Student: The target is UbiE, a ubiquinone/menaquinone biosynthesis C-methyltransferase from Clostridiaceae: MNNLSNKKIYKKWSKIYDKFFGSSIFNNQRKLEIDLLTLNPEDKVLFIGIGTGEDFKFLPKGVQVTGIDITEEMLEVARKKADTLNLENANILNMDAMNLSFQDKEFDYVILNLILSVVPDGNKCLKEAYRVLKPNGKVAIFDKFAGEEQKKSVVKALLNKLTTSLGTDINRKFSQIAKGINLKVVEERKSIFRGMYKIMILEKAN

The starting nanobody is: EVQLVESGGGVVQPGGSLRLSCVASRITVSSSYMAWYRQTPGNQRDWLATIQPSGSTTYADSVKGRFTVSRDNAKNTVYLQMNSLRPEDTALYYCRDQTYGYWGQGTLVTVSS

The predicted pose of the binder on its target:
């Protein structure tokens, strides 16, 4: 696939991505998650997998935001949104979520919305989030995960087909993603689709 | 097209020093997060240092105190000063524009003992 074909495909996906994952249903959960963090001015916040930047509109003023994604076409949209929102100090960078170019213990908050279900190695991604998080910092996650208590249903099967066609995977278990990582969940809330999606706030254990 | 061209690699003895250069075209180094990475065979590229548009610098723990990133805006060039070199610093060194994701082709540094 040549570079022109790749650009056309990513441009189409960024529009579809915004329509589905930028819906009021998903945005209400992004807002709830961010409100739970009670961000203060000067807090250093890292968004891993910002996509087209739908999280930006929920940020309070004065937060030092850094957002990363590997897909430049999505970042182009995110930069335009940041400009429209007058986020003068937002740092929007092209970076691999599994190999972050930040110092250890750099951020007060690390936010992973809708990324752990799509990144090739979720464990590696979460390890990097842990590494760059300050000792007293928090990780926030809004995403879907598989669990033993989930009921099998036709609705879940249809949602999986839809979300998989949009590049997400509902079969990932959070326990496997978090294996060997010293994070503890300090708040968990069921979210959309009968708890298929969750909002989790985590801290470094010990 | 954007090009990042590294130079200054070579063979150096342990404890020695080397300065790498990265000349950019079609981007302005003072407007981007510019970074240095290195890669050994069979491994992913490891981040070493970043210089921000503001001039602020950050370093990976493995090179902090030994390596210094800097830039010359008039020459549109980023530098990596490497001091107290060790055999484990032997790698292919890459310059990267972290803002837009462009990579250089790399320059080889060999620390032989």
């Amino acid at each position: 696939m040549n570079n022109l074909s790749n650009k056309k495909i990513y441009k189409k996906w960024s529009k579809i991505y915004d329509k589905f994952f930028g819906s009021s249903i998903f945005n209400n959960q992004r807002k709830l998650e961010i409100d739970l963090l009670t961000l203060n001015p000067e807090d250093k916040v890292l968004f891993i997998g910002i996509g087209t930047g739908e999280d930006f509109k929920f940020l309070p003023k004065g937060v030092q935001v850094t957002g990363i994604d590997i897909t430049e076409e999505m970042l182009e949209v995110a930069r335009k949104k940041a400009d429209t929102l007058n986020l003068e100090n937002a740092n929007i960078l092209n970076m691999d979520a599994m190999n972050l170019s930040f110092q250890d213990k750099e951020f007060d908050y690390v936010i992973l919305n809708l990324i752990l279900s799509v990144v090739p190695d979720g464990n590696k991604c979460l390890k990097e989030a842990y590494r760059v998080l300050k000792p007293n910092g928090k990780v926030a996650i809004f995403d879907k995960f598989a669990g033993e208590e989930q009921k099998k249903s036709v609705v879940k099967a249809l949602l999986n087909k839809l979300t998989t066609s949009l590049g997400t995977d509902i079969n990932r278990k959070f326990s496997q993603i978090a294996k060997g990582i010293n994070l503890k969940v300090v708040e968990e809330r069921k979210s959309i689709f009968r708890g298929m999606y969750k909002i989790m706030i985590l801290e470094k254990a010990n | 097209e954007v090009q990042l061209v590294e130079s200054g690699g070579g063979v150096v003895q342990p404890g020695g020093s080397l300065r790498l250069s990265c000349v950019a075209s079609r981007i302005t180094v003072s407007s981007s997060y510019m970074a240095w990475y290195r890669q050994t065979p069979g491994n992913q590229r490891d981040w070493l240092a970043t210089i921000q548009p503001s001039g602020s610098t950050t370093y990976a723990d493995s090179v902090k105190g030994r390596f210094t990133v800097s830039r010359d805006n008039a020459k549109n060039t980023v530098y990596l000063q490497m001091n107290s070199l060790r055999p484990e610093d032997t790698a292919l060194y890459y310059c990267r524009d972290q803002t837009y994701g462009y990579w250089g082709q790399g320059t080889l540094v060999t620390v032989s003992s």

How does it sit?

Tutor: Every structure and outcome here is computed, with no experimental confirmation. Numbering runs sequentially along each chain. The binder's CDR3 pairs backbones with target N94, while binder Y33 rests on target N91 and L93. The framework and CDR2 meet the target loop from N99 to D104.

Student: Round one is Q52Y+T57P+Q98L. Of these, only Q98 has steady contacts, hydrogen bonding to target N94 and S101. How would it fare?

Tutor: Likely worse than the start, which remains the current lead. Y52 bonds to target E106, but L98 cannot bond to target S101, and binder T99 loses its backbone bond to target N94. Which difference matters is unclear.

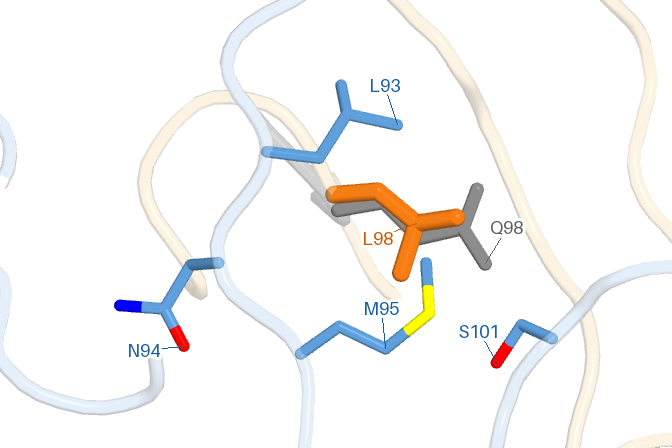
Q98L near target N94 and S101, with the old side chain gray, the new orange and the target blue. Only one of the repeated predictions is pictured each time, with dashes for its possible hydrogen bonds; the text follows the consensus of the predictions, so the two can differ.

Student: Y59 bonds to target Q103, R96 to target N94, and T99 to target R79 and N94. Is Y59N+R96Y+T99H likely to harm binding?

Tutor: Yes, it is predicted to be very harmful. No reliable pose emerges. Tyrosine may be unable to reproduce arginine's hydrogen bonds, though that change isn't isolated.

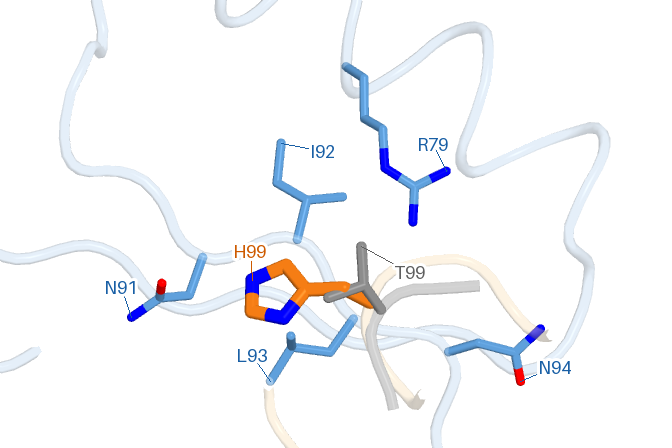
T99H near target R79 and N94.

Student: T50 grazes target S101 and G101 grazes target N94. With T99's backbone bonds also in play, would you class binding after T50I+T99E+G101A as increased, decreased or unchanged?

Tutor: Sharply decreased in the prediction, with no dependable placement. Isoleucine removes a hydroxyl and alanine restricts the backbone, either of which might spoil the fit.

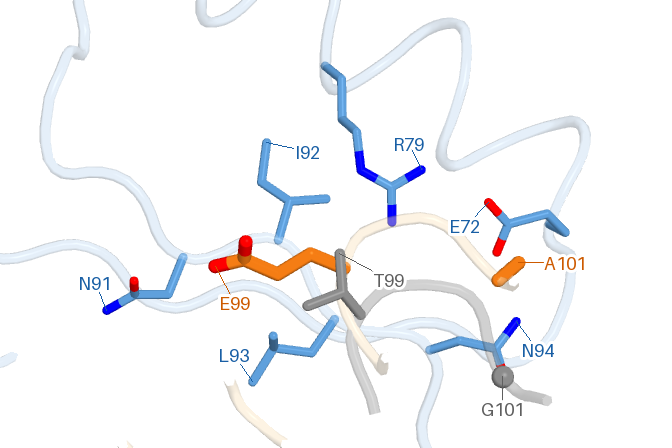
T99E+G101A near target E72, R79 and N94.

Student: R96H+T99Y+G101H replaces three residues that meet target N94. A help, a hindrance or neither?

Tutor: A large predicted hindrance. The binder finds no convincing position, perhaps because three rings crowd CDR3 against the target strand.

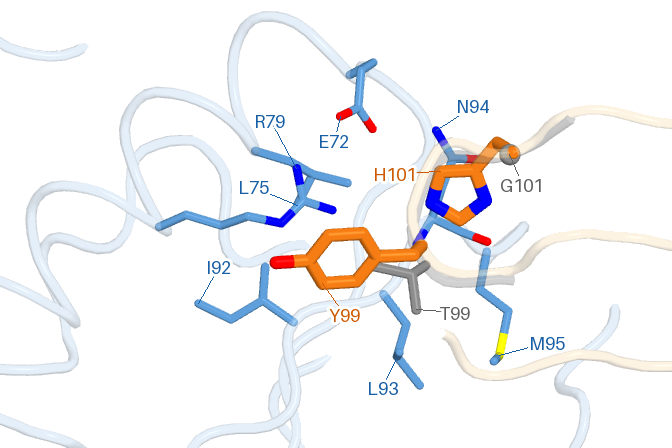
T99Y+G101H overlaid on the lead's pose, near target R79 and N94.

Student: T58 leans on target Q103, while Q98 and T99 pair with target N94 and bond to target S101 and R79, respectively. With T58A+Q98D+T99N, which way would binding move?

Tutor: Upward, most likely, and all three carry forward into the current lead. A58 still meets target Q103, and D98 and binder N99 keep the backbone bonds. Position 98 loses its bond to target S101, so the contacts don't explain the gain.

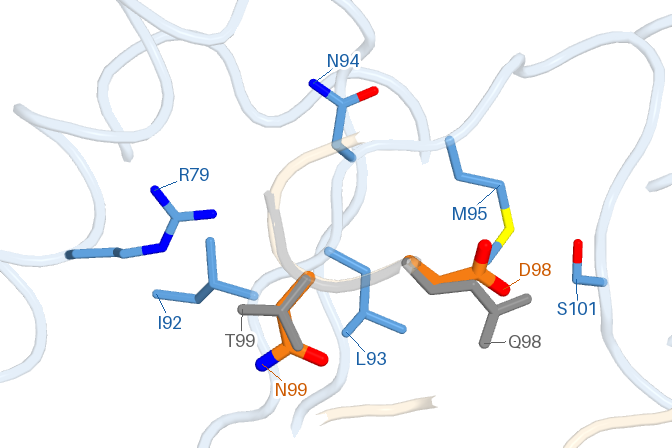
Q98D+T99N near target R79, N94 and S101.

Student: S31, S32 and Q52 lack steady contacts, and D98 pairs with target N94. Does S31R+S32R+Q52R+D98R leave binding better or worse?

Tutor: Far worse, as modelled. The pose shifts: R52 forms a salt bridge with target D83, and R98 bonds to the backbone of target E88 and A90. So much added positive charge may favor another patch.

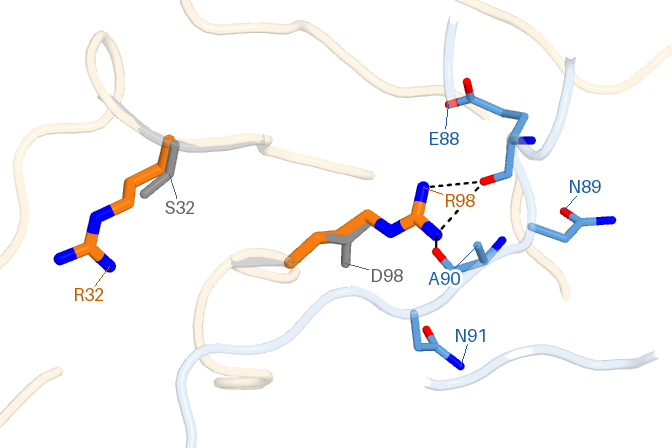
S32R+D98R near target E88 and A90, with the lead overlaid on the variant's pose.

Student: Q52 has no steady partner, T57 brushes target Q103, D98 pairs with target N94, and Y100 lies against target R79. How would Q52Y+T57P+D98L+Y100R fare?

Tutor: Likely better, and it becomes the current lead. Y52 lies against target E106, bonding to it and to the backbone of target Q103. L98 keeps the backbone pairing, and R100 rests on target R79 despite their like charges. Binder T50 gains a bond to target S101's backbone, and binder N99 trades its bond to target N94 for contact with target L93. Binder Q44 and W47 let go of target K124 and Q103, respectively.

Tyrosine's ring and hydroxyl plausibly suit this loop. Yet Y52, P57 and L98 fare worse in round one, so the difference seems to involve binder A58, N99 or R100.

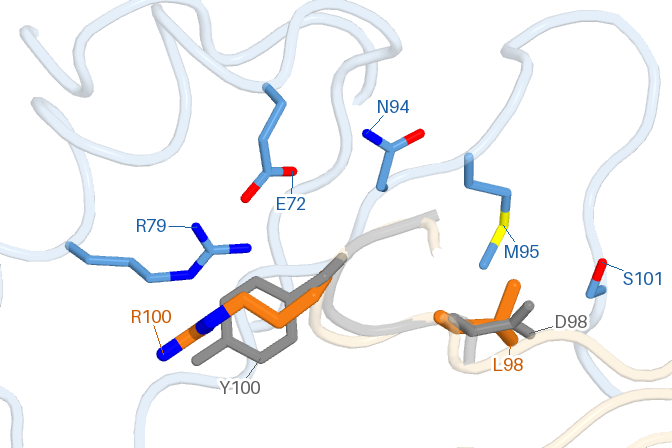
D98L+Y100R near target R79 and N94.

Student: Y33 covers target N91 and L93, T50 bonds to target S101, P57 skims target Q103, and Y59 now has no steady contact. Is Y33R+T50I+P57T+Y59I likely to be harmful?

Tutor: Yes, likely very harmful, and no trustworthy pose results. Losing Y33's ring and T50's hydroxyl could loosen the hold on both strand and loop.

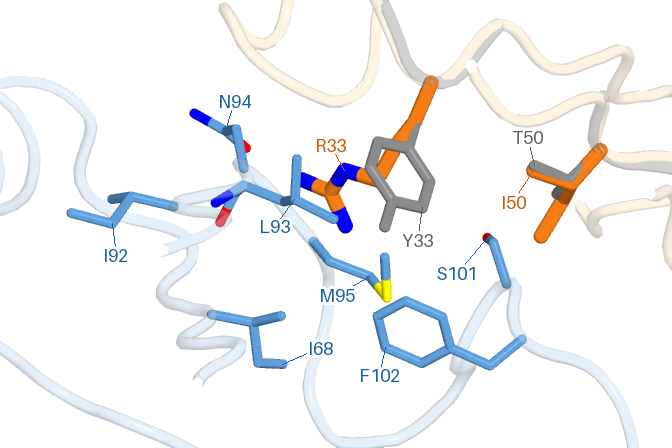
Y33R+T50I overlaid on the lead's pose, near target L93 and S101.

Student: T50N+P57Y+Y59L+R96D alters the same CDR2 positions, plus the arginine bonded to target N94. Is binding increased, decreased or unchanged?

Tutor: Greatly decreased, by prediction, with the placement uncertain. Aspartate's short side chain cannot donate hydrogen bonds as arginine does, which may contribute.

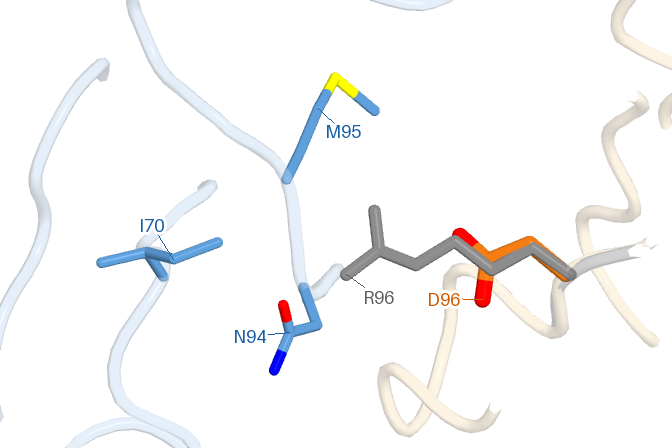
R96D overlaid on the lead's pose, near target I70, N94 and M95.

Student: What is your verdict on T50F+A58E+Y59F+G101D? T50, A58 and G101 meet target S101, Q103 and N94, respectively, while Y59 is free.

Tutor: A major predicted hindrance, without a settled pose. Phenylalanine may be too bulky, and E58 might be repelled by target D104 and E106.

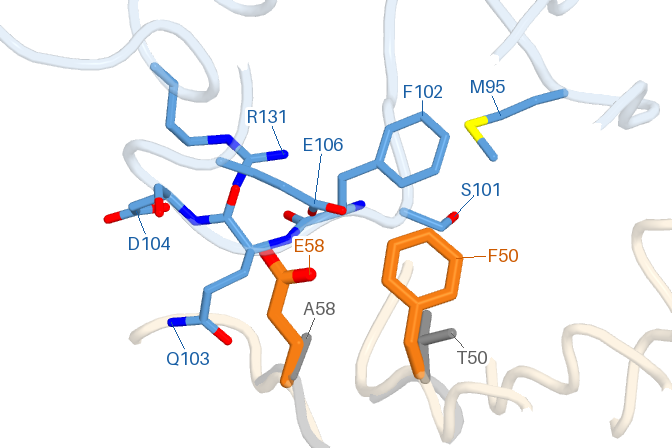
T50F+A58E overlaid on the lead's pose, near target S101, Q103 and D104.

Student: Y33 holds target N91 and L93, while T50, Y52 and P57 line the target loop from S101 to E106. Is binding better or worse with Y33T+T50S+Y52T+P57R?

Tutor: Much worse is expected. The binder relocates, with T33 bonding to target L36, T52 to target D35, and S50 to target E187 and R189. Removing both rings probably undermines the original fit.

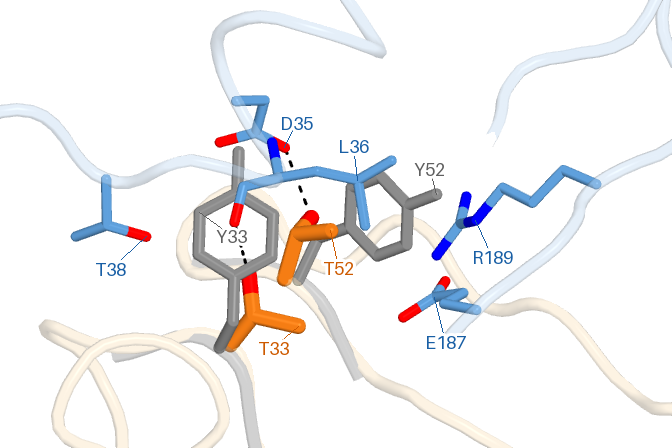
Y33T+Y52T near target D35 and L36, with the lead overlaid on the variant's pose.

Student: Y52, P57 and A58 gather around target Q103, and L98 pairs with target N94. How would Y52R+P57T+A58S+L98Y compare with the current lead?

Tutor: Likely far worse. With no credible pose, there are no contacts to explain why.

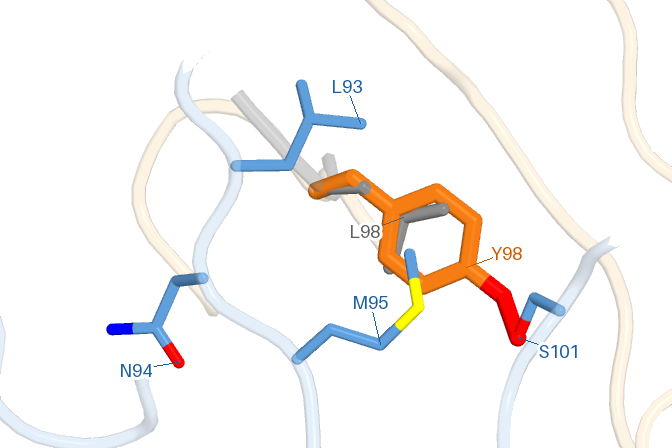
L98Y near target N94, M95 and S101.

Student: Binder Y33 and N99 both touch target L93, and G101 grazes target N94. Would Y33W+N99D+G101D do harm?

Tutor: Yes, severe harm is predicted, and the pose is unresolved. Tryptophan may not fit tyrosine's space, or CDR3 may need glycine's flexibility.

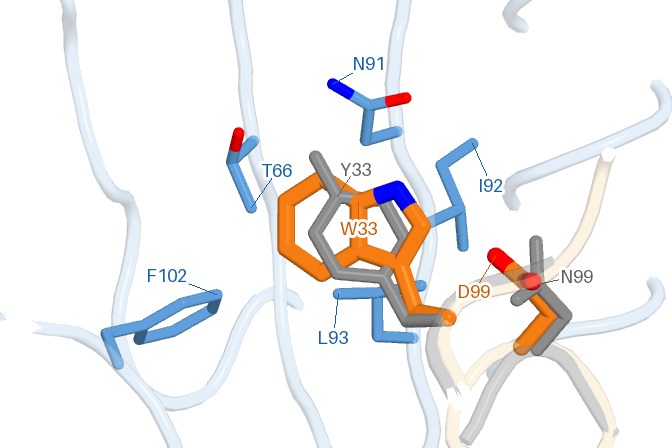
Y33W+N99D overlaid on the lead's pose, near target N91 and L93.

Student: Binder L98 and N99 bond through their backbones to target N94 and R79, with G101 nearby. How would you classify binding after L98P+N99L+G101D?

Tutor: As strongly decreased in the prediction, with no clear placement. Proline lacks the backbone NH used in strand pairing, a possible cause, though G101D could also be responsible.

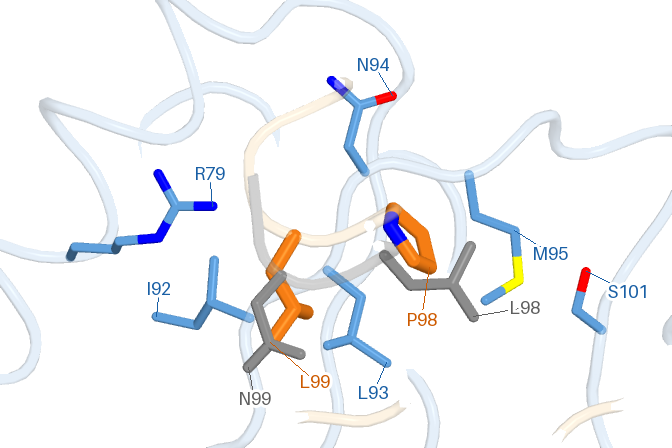
L98P+N99L overlaid on the lead's pose, near target R79 and N94.

Student: Y52 bonds to target Q103 and E106, A58 touches target Q103, and L98 pairs with target N94. Does Y52R+A58T+L98Q help, hinder or neither?

Tutor: It is expected to hinder greatly. R52 forms a salt bridge with target E106, and Q98 regains its bond to target S101. However, binder T50 loses its bond to target S101, and binder N99 leaves target L93. New polar contacts apparently don't make up for the altered fit.

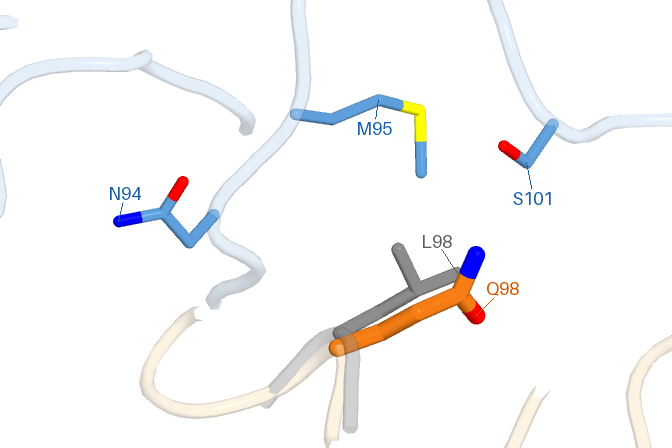
L98Q near target N94, M95 and S101.

Student: Suppose the current lead acquires Y52R+P57T+A58S, replacing the trio around target Q103. Where would binding go?

Tutor: Steeply downward, most likely. R52 again bridges to target E106 and S58 touches target Q103, but the same contacts of binder T50 and N99 vanish. That casts suspicion on Y52R, although position 58 changes both times.

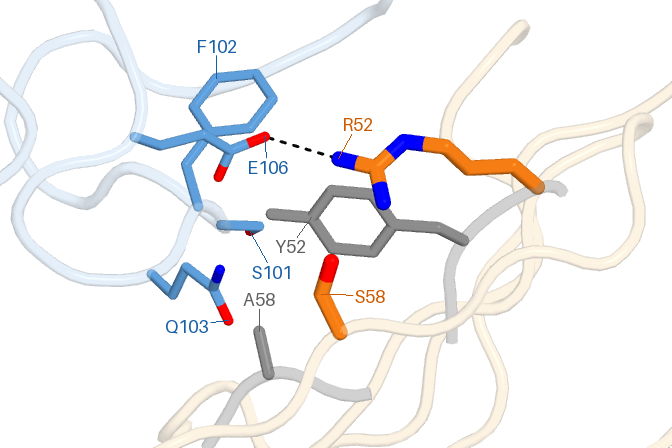
Y52R+A58S near target Q103 and E106.

Student: Which design is best overall?

Tutor: Round seven's, predicted to bind far better than the start, with a confidently modelled interface. It carries Q52Y+T57P+T58A+Q98L+T99N+Y100R: EVQLVESGGGVVQPGGSLRLSCVASRITVSSSYMAWYRQTPGNQRDWLATIYPSGSPAYADSVKGRFTVSRDNAKNTVYLQMNSLRPEDTALYYCRDLNRGYWGQGTLVTVSS

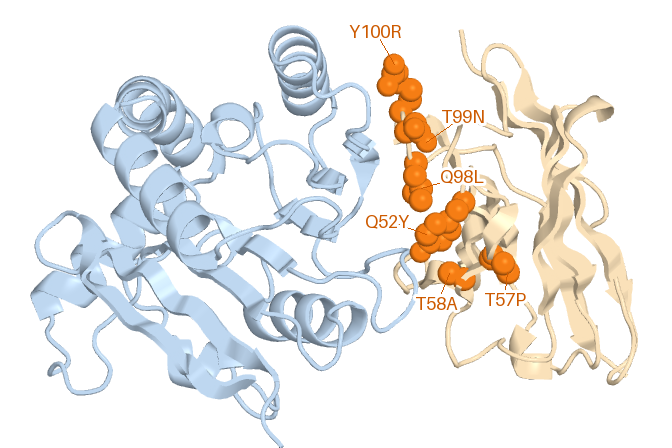
The final complex, with the target pale blue, the binder pale orange and changed side chains as orange spheres.

Student: What does this target want from a binder?

Tutor: The changes come in groups, so single preferences are inferences. Along the target strand from N91 to N94, the predictions favor a binder with tyrosine at 33 for packing, arginine at 96 for hydrogen bonds, a backbone free to pair at 98, asparagine at 99 and glycine at 101. Against the target loop from N99 to E106, they favor threonine's hydroxyl at binder position 50, tyrosine at 52 and a small alanine at 58, alongside framework Y37, R45 and W47.

They disfavor combinations that put arginine at 52, pile up positive charge, or replace binder Y33, T50, R96 or G101.